# Tuning a minibinder against a chalcone isomerase domain

The target was a chalcone isomerase domain-containing protein from Desulfovibrionales.

Target sequence: MRRKYFFIFFFIFFLSTPVSGGQIGEVTFPDRLLHGQSNLTLNGLGMRTFAFFDVYAAGLYLATPSKDAQAVLRADTPRIMTMHFLRGVQAKQIAQAWQEGLDTNTPSAEASLKDRFAQLATMMEPMDKGDTLDCVYEPGAGTTIRVKGVVKGIIPGKDFSDALLACWIGPKPGPGEKFRAGILGQP

Starting minibinder sequence: MGGYSKEELEEIEDYFFNAYMDNYDGMSEEQMELATEVLEVTEDLIKGKDVDEEDVEELLERVEEEIEKGTAPAFFEEMADYLEDLLAN

A model of the two together, with the target as the first chain:
């Protein structure tokens, strides 16, 4: 009787394979995302914190995983950064964080790049727990900004995509070195 | 202590969290510590943890002293009002 139930339990365990890649906090990120004809791989995860509170969990998806921030930024390939908010954040504060990230990681930004970050700021909305923010880069097309699942627009240029991503993985990452290491898949 | 529902406490926490973020760059180390302690008290209440009334009274006094210095952000007055409301119930 006991051996029969143990065998059935073991068999049931192998019949169930949840779609799960990485987990950070209460958020689960799939191992892969389909982007057009490309299947992007989860490169790493990070938790943005402030005053000991979790603000959002984020995942970076790449065509080819890399632990080297410079290699990621040099490559002109599809990239997705997706953020899952864990608490309420005002639109102004999201935009301010990116402006600070631009100023510290891309200090030589031309006026056209500054204008595109101002454009990004107009697309921001107040976020609540469970809300998502996605930055979807396609070479030649630009970066699609999606807020709460709704496309807000496309901002052109690899230089914009690089400056935006540098806010998280640049030399002075806004969320900090632990977050940057996580996003880069580093131990 | 309280008189606030969990949902009301979550709204209060989000309000003070955002006020703290708005003022962070201009705050002294003592001011940052006080704002953090108010958020920690609120998080403890949301989680249903016991919060000592005497600790909240001490925190209120420290917030009021900081307000009297004249350099605290305006939301410190709102934190004092909140702590008074917690103690009154």
């Amino acid at each position: 009787m006991r051996r029969k139930y143990f065998f059935i339990f073991f068999f049931i365990f192998f019949l169930s394979t949840p779609v799960s890649g990485g987990q950070i906090g209460e958020v689960t990120f799939p191992d892969r995302l389909l982007h057009g004809q490309s299947n992007l791989t989860l490169n790493g995860l990070g938790m943005r914190t402030f005053a000991f509170f979790d603000v959002y969990a984020a995942g970076l998806y790449l065509a080819t995983p890399s632990k080297d921030a410079q290699a990621v930024l040099r490559a002109d390939t599809p990239r997705i950064m997706t953020m899952h908010f864990l608490r309420g954040v005002q639109a102004k504060q999201i935009a301010q964080a990116w402006q600070e990230g631009l100023d510290t990681n891309t200090p030589s930004a031309e006026a056209s790049l500054k204008d595109r970050f101002a454009q990004l700021a107009t697309m921001m909305e107040p976020m609540d727990k469970g809300d998502t923010l996605d930055c979807v880069y396609e070479p030649g097309a630009g970066t699609t900004i999606r807020v709460k699942g709704v496309v807000k627009g496309i901002i052109p240029g690899k230089d914009f995509s690089d400056a935006l991503l540098a806010c998280w993985i640049g030399p002075k990452p806004g969320p900090g070195e632990k977050f940057r290491a996580g996003i880069l898949g580093q131990p | 202590m309280g008189g606030y529902s969990k949902e009301e406490l979550e709204e209060i926490e989000d309000y003070f969290f955002n006020a703290y973020m708005d003022n962070y760059d201009g705050m002294s180390e003592e001011q940052m510590e006080l704002a953090t302690e108010v958020l920690e008290v609120t998080e403890d209440l949301i989680k249903g943890k016991d919060v000592d009334e005497e600790d909240v009274e001490e925190l209120l006094e420290r917030v009021e002293e900081e307000i009297e210095k004249g350099t605290a952000p305006a939301f410190f007055e709102e934190m004092a009002d909140y702590l008074e409301d917690l103690l009154a119930n």

All structures and binding effects described here were predicted by computation, and none were measured.

## Positions 43 and 13 on the binder's helices

The first variant, E43K in the binder's second helix, was a poorer predicted binder than the starting design. Neither could be placed on the target with confidence, so there were no contacts to explain why reversing the charge hurt. The starting design remained the baseline, the best design so far and the one on which the next mutation was made.

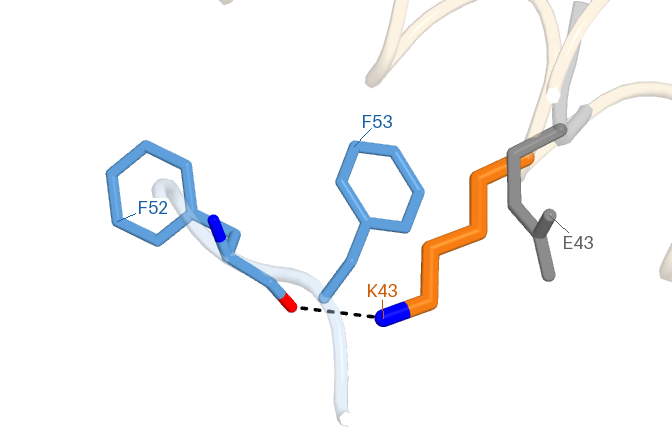
E43K is shown with the old side chain in gray, the new one in orange, and target residues F52 and F53 in blue. Here and below, any dashes link polar atoms that lie close in one sampled model; the text follows the consensus of the predictions, so the two can differ.

E13I, in the first helix, left computed binding about the same. Replacing a charged glutamate with a branched, hydrophobic isoleucine still gave no reliable model of the complex, so the variant said little about what this position needed. It was not kept.

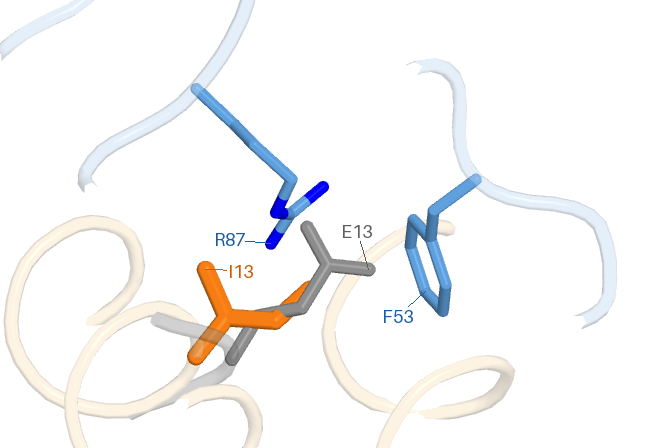
The binder's E13I mutation is shown with target residues F53 and R87.

With E43N, computed binding went up sharply. The binder now took up a well-defined position, with N43 resting against the target's F52. Glutamate and lysine are both long and charged, and burying a charge beside a hydrophobic ring can be costly, so the shorter, neutral asparagine may simply have fitted better. This variant became the baseline.

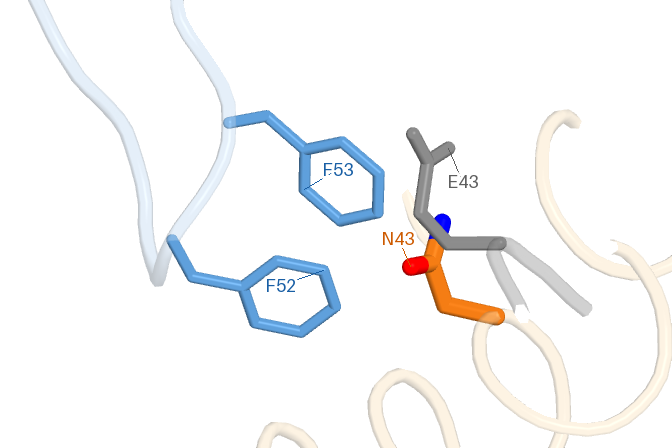
E43N appears alongside the target's F52 and F53.

## Around the target's phenylalanines and E100

L39V, one turn earlier in the second helix, was predicted to destabilize the complex severely. In the baseline, L39 lay against both F52 and F53 of the target, whereas with valine the binder no longer had a dependable placement. Valine is also hydrophobic, but it is shorter and branches next to the backbone, so it probably could not fill the same space. Leucine stayed.

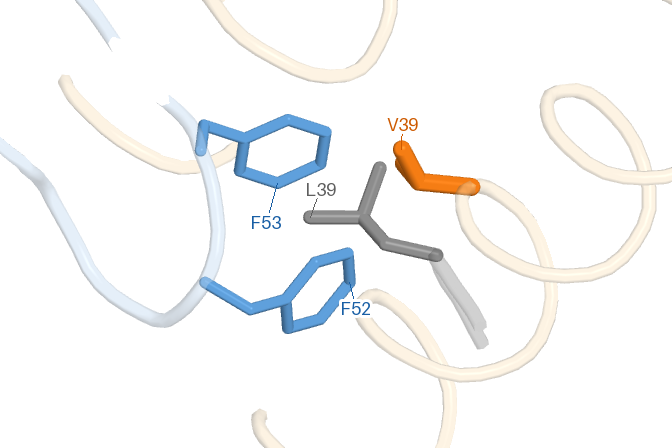
This view shows L39V on the binder with F52 and F53 on the target.

Lengthening an acidic side chain in the first helix, D25E, made no appreciable difference to predicted binding. The binder's D25 sat close to the target's E100, pairing two negative charges, and E25 did the same. The extra methylene group presumably left the repulsion unresolved, and the baseline did not change.

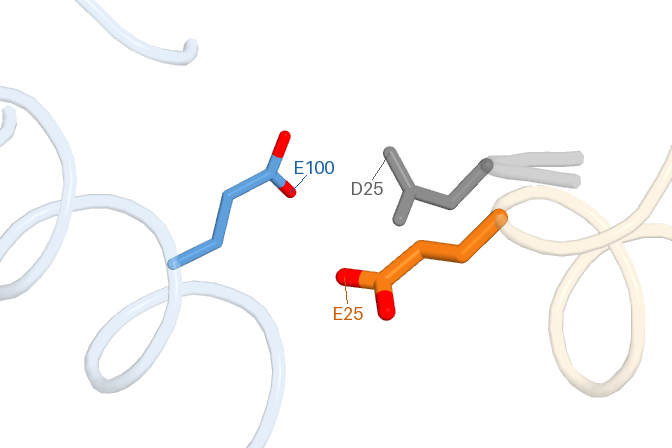
D25E is drawn with target residue E100.

The F17Y variant, also in the first helix, was expected to be a much weaker binder and was dropped. The binder's F17 had nestled among the target's F50, F53 and R87, but with tyrosine there was no trustworthy arrangement of the complex. Tyrosine adds only a hydroxyl group, which suggests that this site lacked either the room or a hydrogen-bonding partner for it.

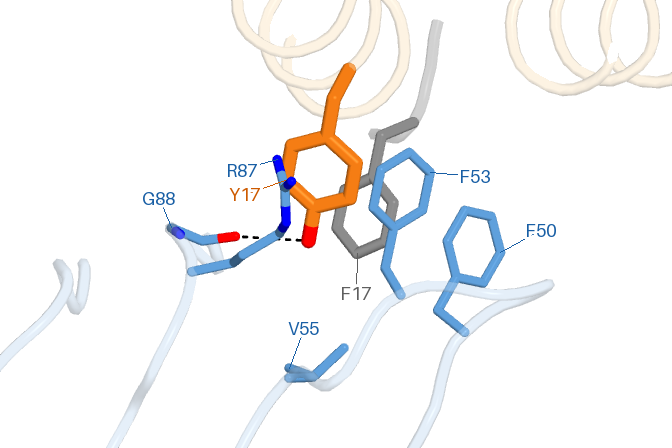
F17Y is shown among target residues F50, F53, V55, R87 and G88.

Computed binding also went down with F17L, though less steeply. Leucine still touched the target's F50, F53 and R87, and the binder's N18 gained hydrogen bonds to the target backbone at G88 and Q90. Those gains were not enough, perhaps because leucine offered less surface than a flat aromatic ring and could not stack in the same way. The baseline kept F17.

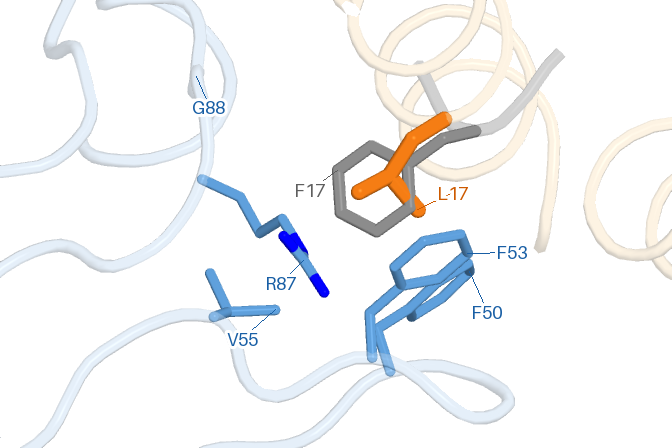
F17L is pictured with the target's F50, F53, V55, R87 and G88.

Back in the second helix, L39M gave a far poorer predicted binder. Where leucine had fitted against the target's F52 and F53, methionine left the binding mode uncertain. Since a shorter side chain and a longer, more flexible one had both fared badly, the site seemed to depend on leucine's shape as well as its hydrophobicity. L39 was again retained.

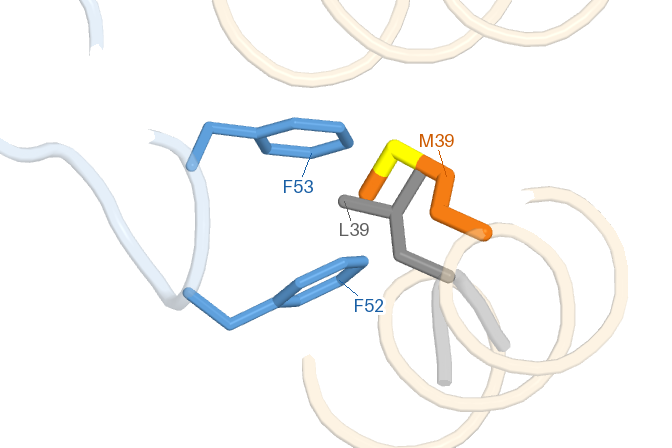
The close-up shows L39M with target residues F52 and F53.

E13L, in the first helix, brought a large drop in computed binding and was set aside. In this baseline, the binder's E13 leaned on the target's F53, so leucine might have looked a natural match, yet the variant could not be placed reliably. The glutamate's charge may have mattered because the target's R87 was nearby. The earlier E13I result did not contradict this, since it came from a design with no clear binding mode to lose.

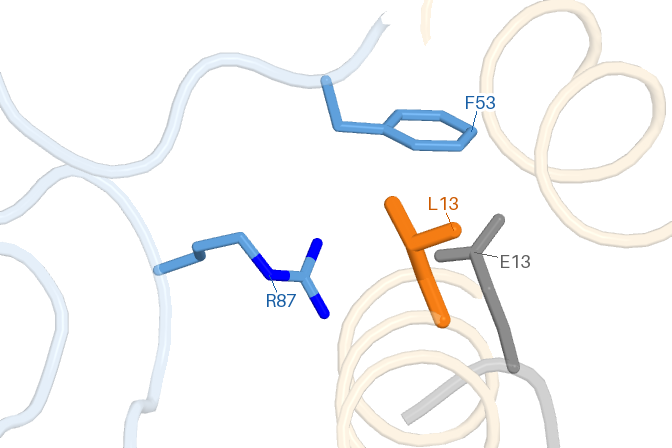
E13L is shown together with the target's F53 and R87.

## Beside the target's F52 and Q93

A charge reversal in the second helix, E40R, was predicted to stabilize the complex. Both glutamate and arginine lay against the target's F52, and the new contacts appeared elsewhere: the binder's E13 formed a salt bridge with the target's R87, and the binder's M21 met the target's V89. Arginine pairs well with aromatic rings and may have adjusted how the whole binder sat. E40R joined E43N in the baseline.

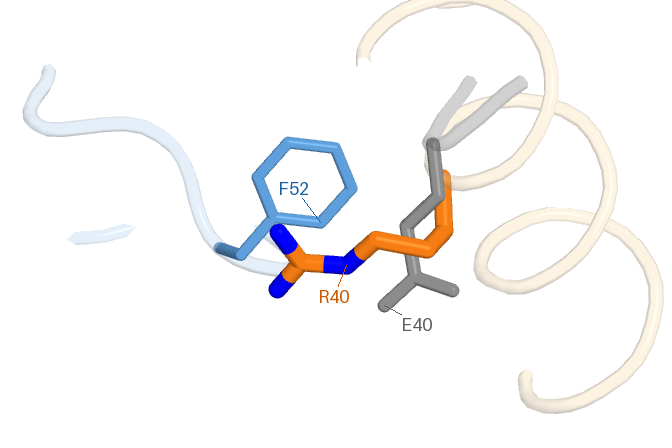
E40R is drawn next to target residue F52.

N18H, in the first helix, made a better predicted binder. The binder's N18 already had a hydrogen bond to the target's Q93. Histidine preserved that link and also bonded to Q93 through its own backbone, while the contact between binder M21 and target V89 disappeared. Closer engagement of Q93, whose amide can both donate and accept hydrogen bonds, plausibly outweighed the lost packing. The mutation was carried forward.

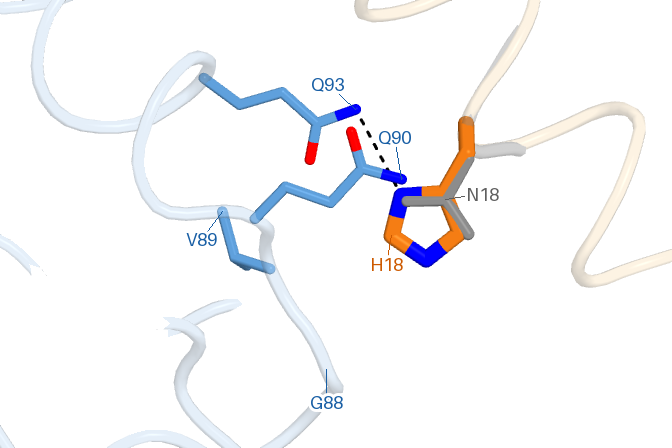
N18H appears with G88, V89, Q90 and Q93 of the target.

With T36V in the second helix, computed binding fell a long way. Threonine had rested on the target's F52, whereas valine contacted the neighboring A51 instead. The change reached the first helix too, where H18 lost hydrogen bonding to the target's Q93 and picked up a bond to the backbone of G88 and a contact with Q90. Threonine and valine are nearly the same size, so exchanging the hydroxyl for a methyl group may have nudged the binder into a less favorable position. T36 stayed in place.

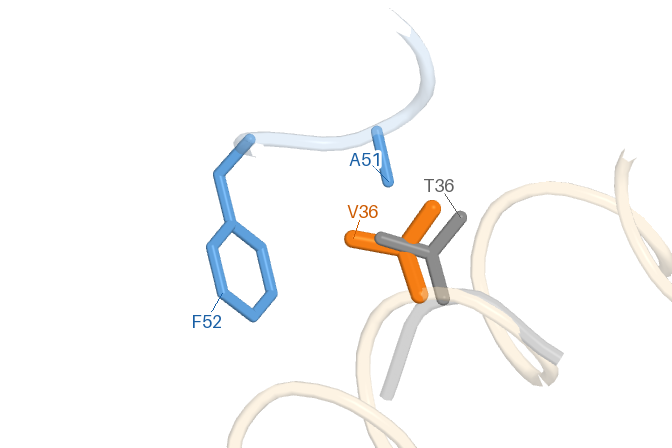
The binder's T36V mutation is shown with the target's A51 and F52.

## From the target's F50 and E100 across to F52

The first-helix variant Y24E was expected to be a weaker binder and was not adopted. Glutamate still touched the target's F50, as tyrosine had, but the binder's F17 lost F50 and gained the target's V55, while M21 regained the target's V89. A carboxylate is probably a poorer partner for F50 than an aromatic ring, and it also added negative charge in the neighborhood of the target's E100.

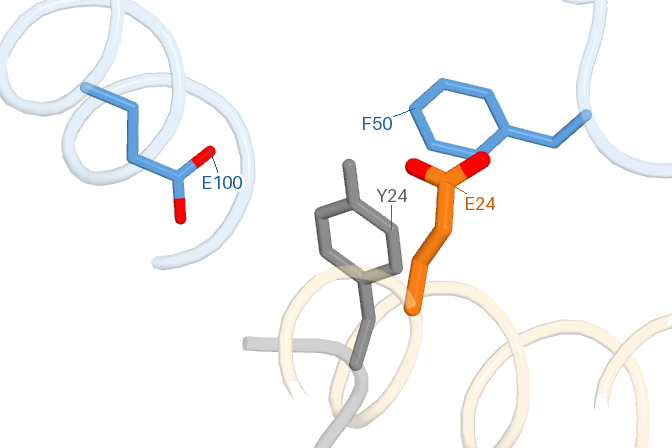
Y24E is pictured with target residues F50 and E100.

At the next position, D25N raised computed binding. Aspartate had put a negative charge near the target's E100, while asparagine formed a hydrogen bond with it. The two side chains are similar in size, so the likely benefit was trading a repulsion for an attraction. That reading also fitted D25E, which had kept the charge and made no real difference. D25N entered the baseline.

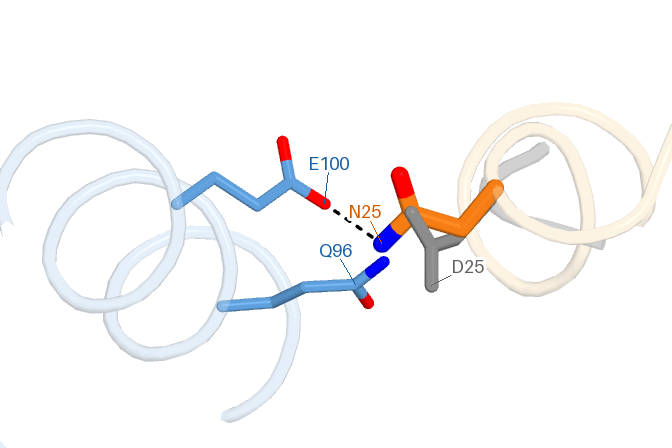
This view shows D25N with the target's Q96 and E100.

Y24T was predicted to destabilize the complex. In the new baseline, the binder's Y24 lay against both F50 and E100 of the target and was hydrogen-bonded to E100, whereas threonine only grazed F50. Threonine has a hydroxyl too, but apparently lacked the reach to use it here. Together with Y24E, this suggested that the large ring mattered, and tyrosine was kept.

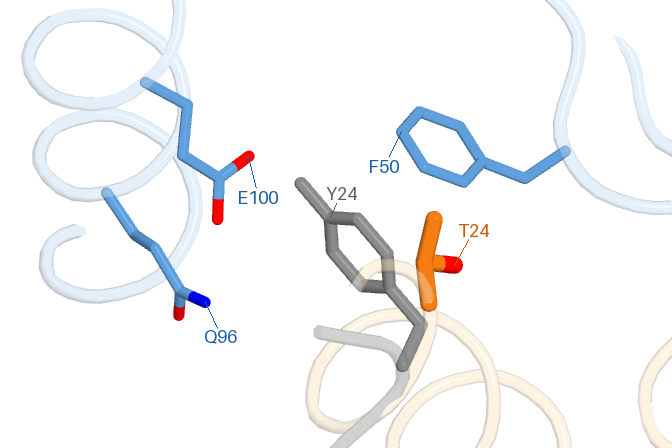
Y24T is drawn with F50, Q96 and E100 of the target.

Trimming a side chain in the second helix, R40A, produced a poorer predicted binder, so arginine remained. Alanine still contacted the target's F52, but the rest of the interface shifted. The binder's F17 exchanged the target's F50 for V55, its Y20 and T36 both met the target's A51, and its Y24 lost the hydrogen bond to E100. As with E40R, the changes showed up at a distance, supporting the idea that arginine helped set the binder's overall position.

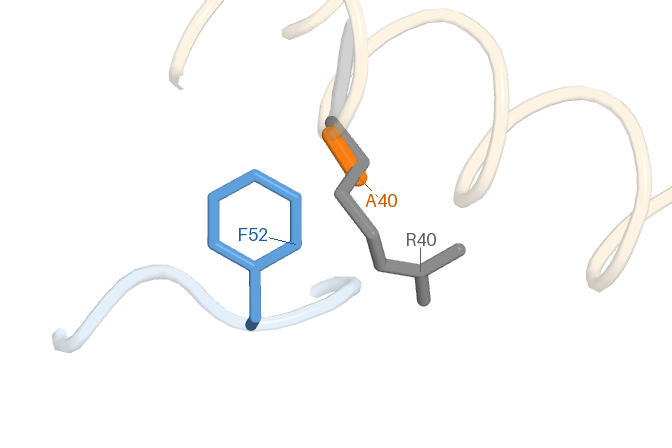
R40A is shown beside target residue F52.

## The whole interface

The best design overall combined N18H, D25N, E40R and E43N. It was expected to be a much stronger binder than the starting design, and its interface was modelled with confidence.

Final minibinder sequence: MGGYSKEELEEIEDYFFHAYMDNYNGMSEEQMELATEVLRVTNDLIKGKDVDEEDVEELLERVEEEIEKGTAPAFFEEMADYLEDLLAN

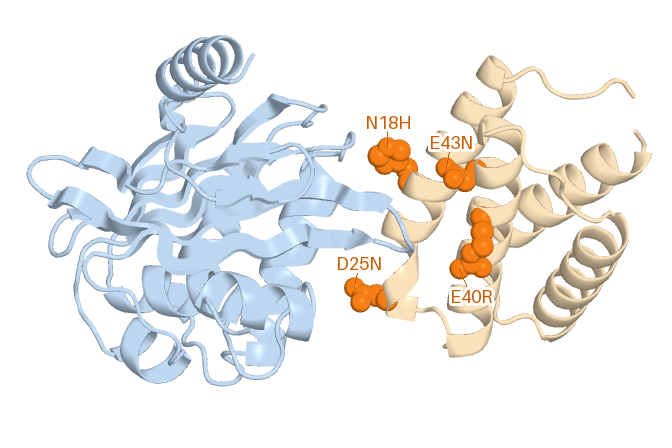
The final complex is shown with the target in pale blue, the binder in pale orange, and the side chains that differ from the start as orange spheres.

The predictions favored a binder that covered the target's F50, F52 and F53 with closely fitting side chains. On the binder's first helix, that meant phenylalanine at 17 and tyrosine at 24, with Y20 and M21 also lining F50. On the second, it meant leucine at 39 against F52 and F53, with threonine at 36, arginine at 40 and a small, neutral asparagine at 43 gathered around F52.

Around that aromatic patch, the predictions favored polar partners matched to the target. The binder's acidic E13 and D14 formed salt bridges with R87, its H18 and D22 hydrogen-bonded to Q93, and its Y24 and N25 offered neutral hydrogen-bond donors to E100. Binder positions 14, 20, 21 and 22 were never varied, so their roles rested on modelled contacts alone.

The predictions argued against a charged residue at binder position 43, an acid facing the target's E100, leucine in place of E13, and smaller side chains at 17, 24 or 40. They also argued against assuming that a conservative mutation was safe near the target's phenylalanines: F17Y, T36V, L39V and L39M each changed the chemistry only a little, and each caused a large loss in computed binding.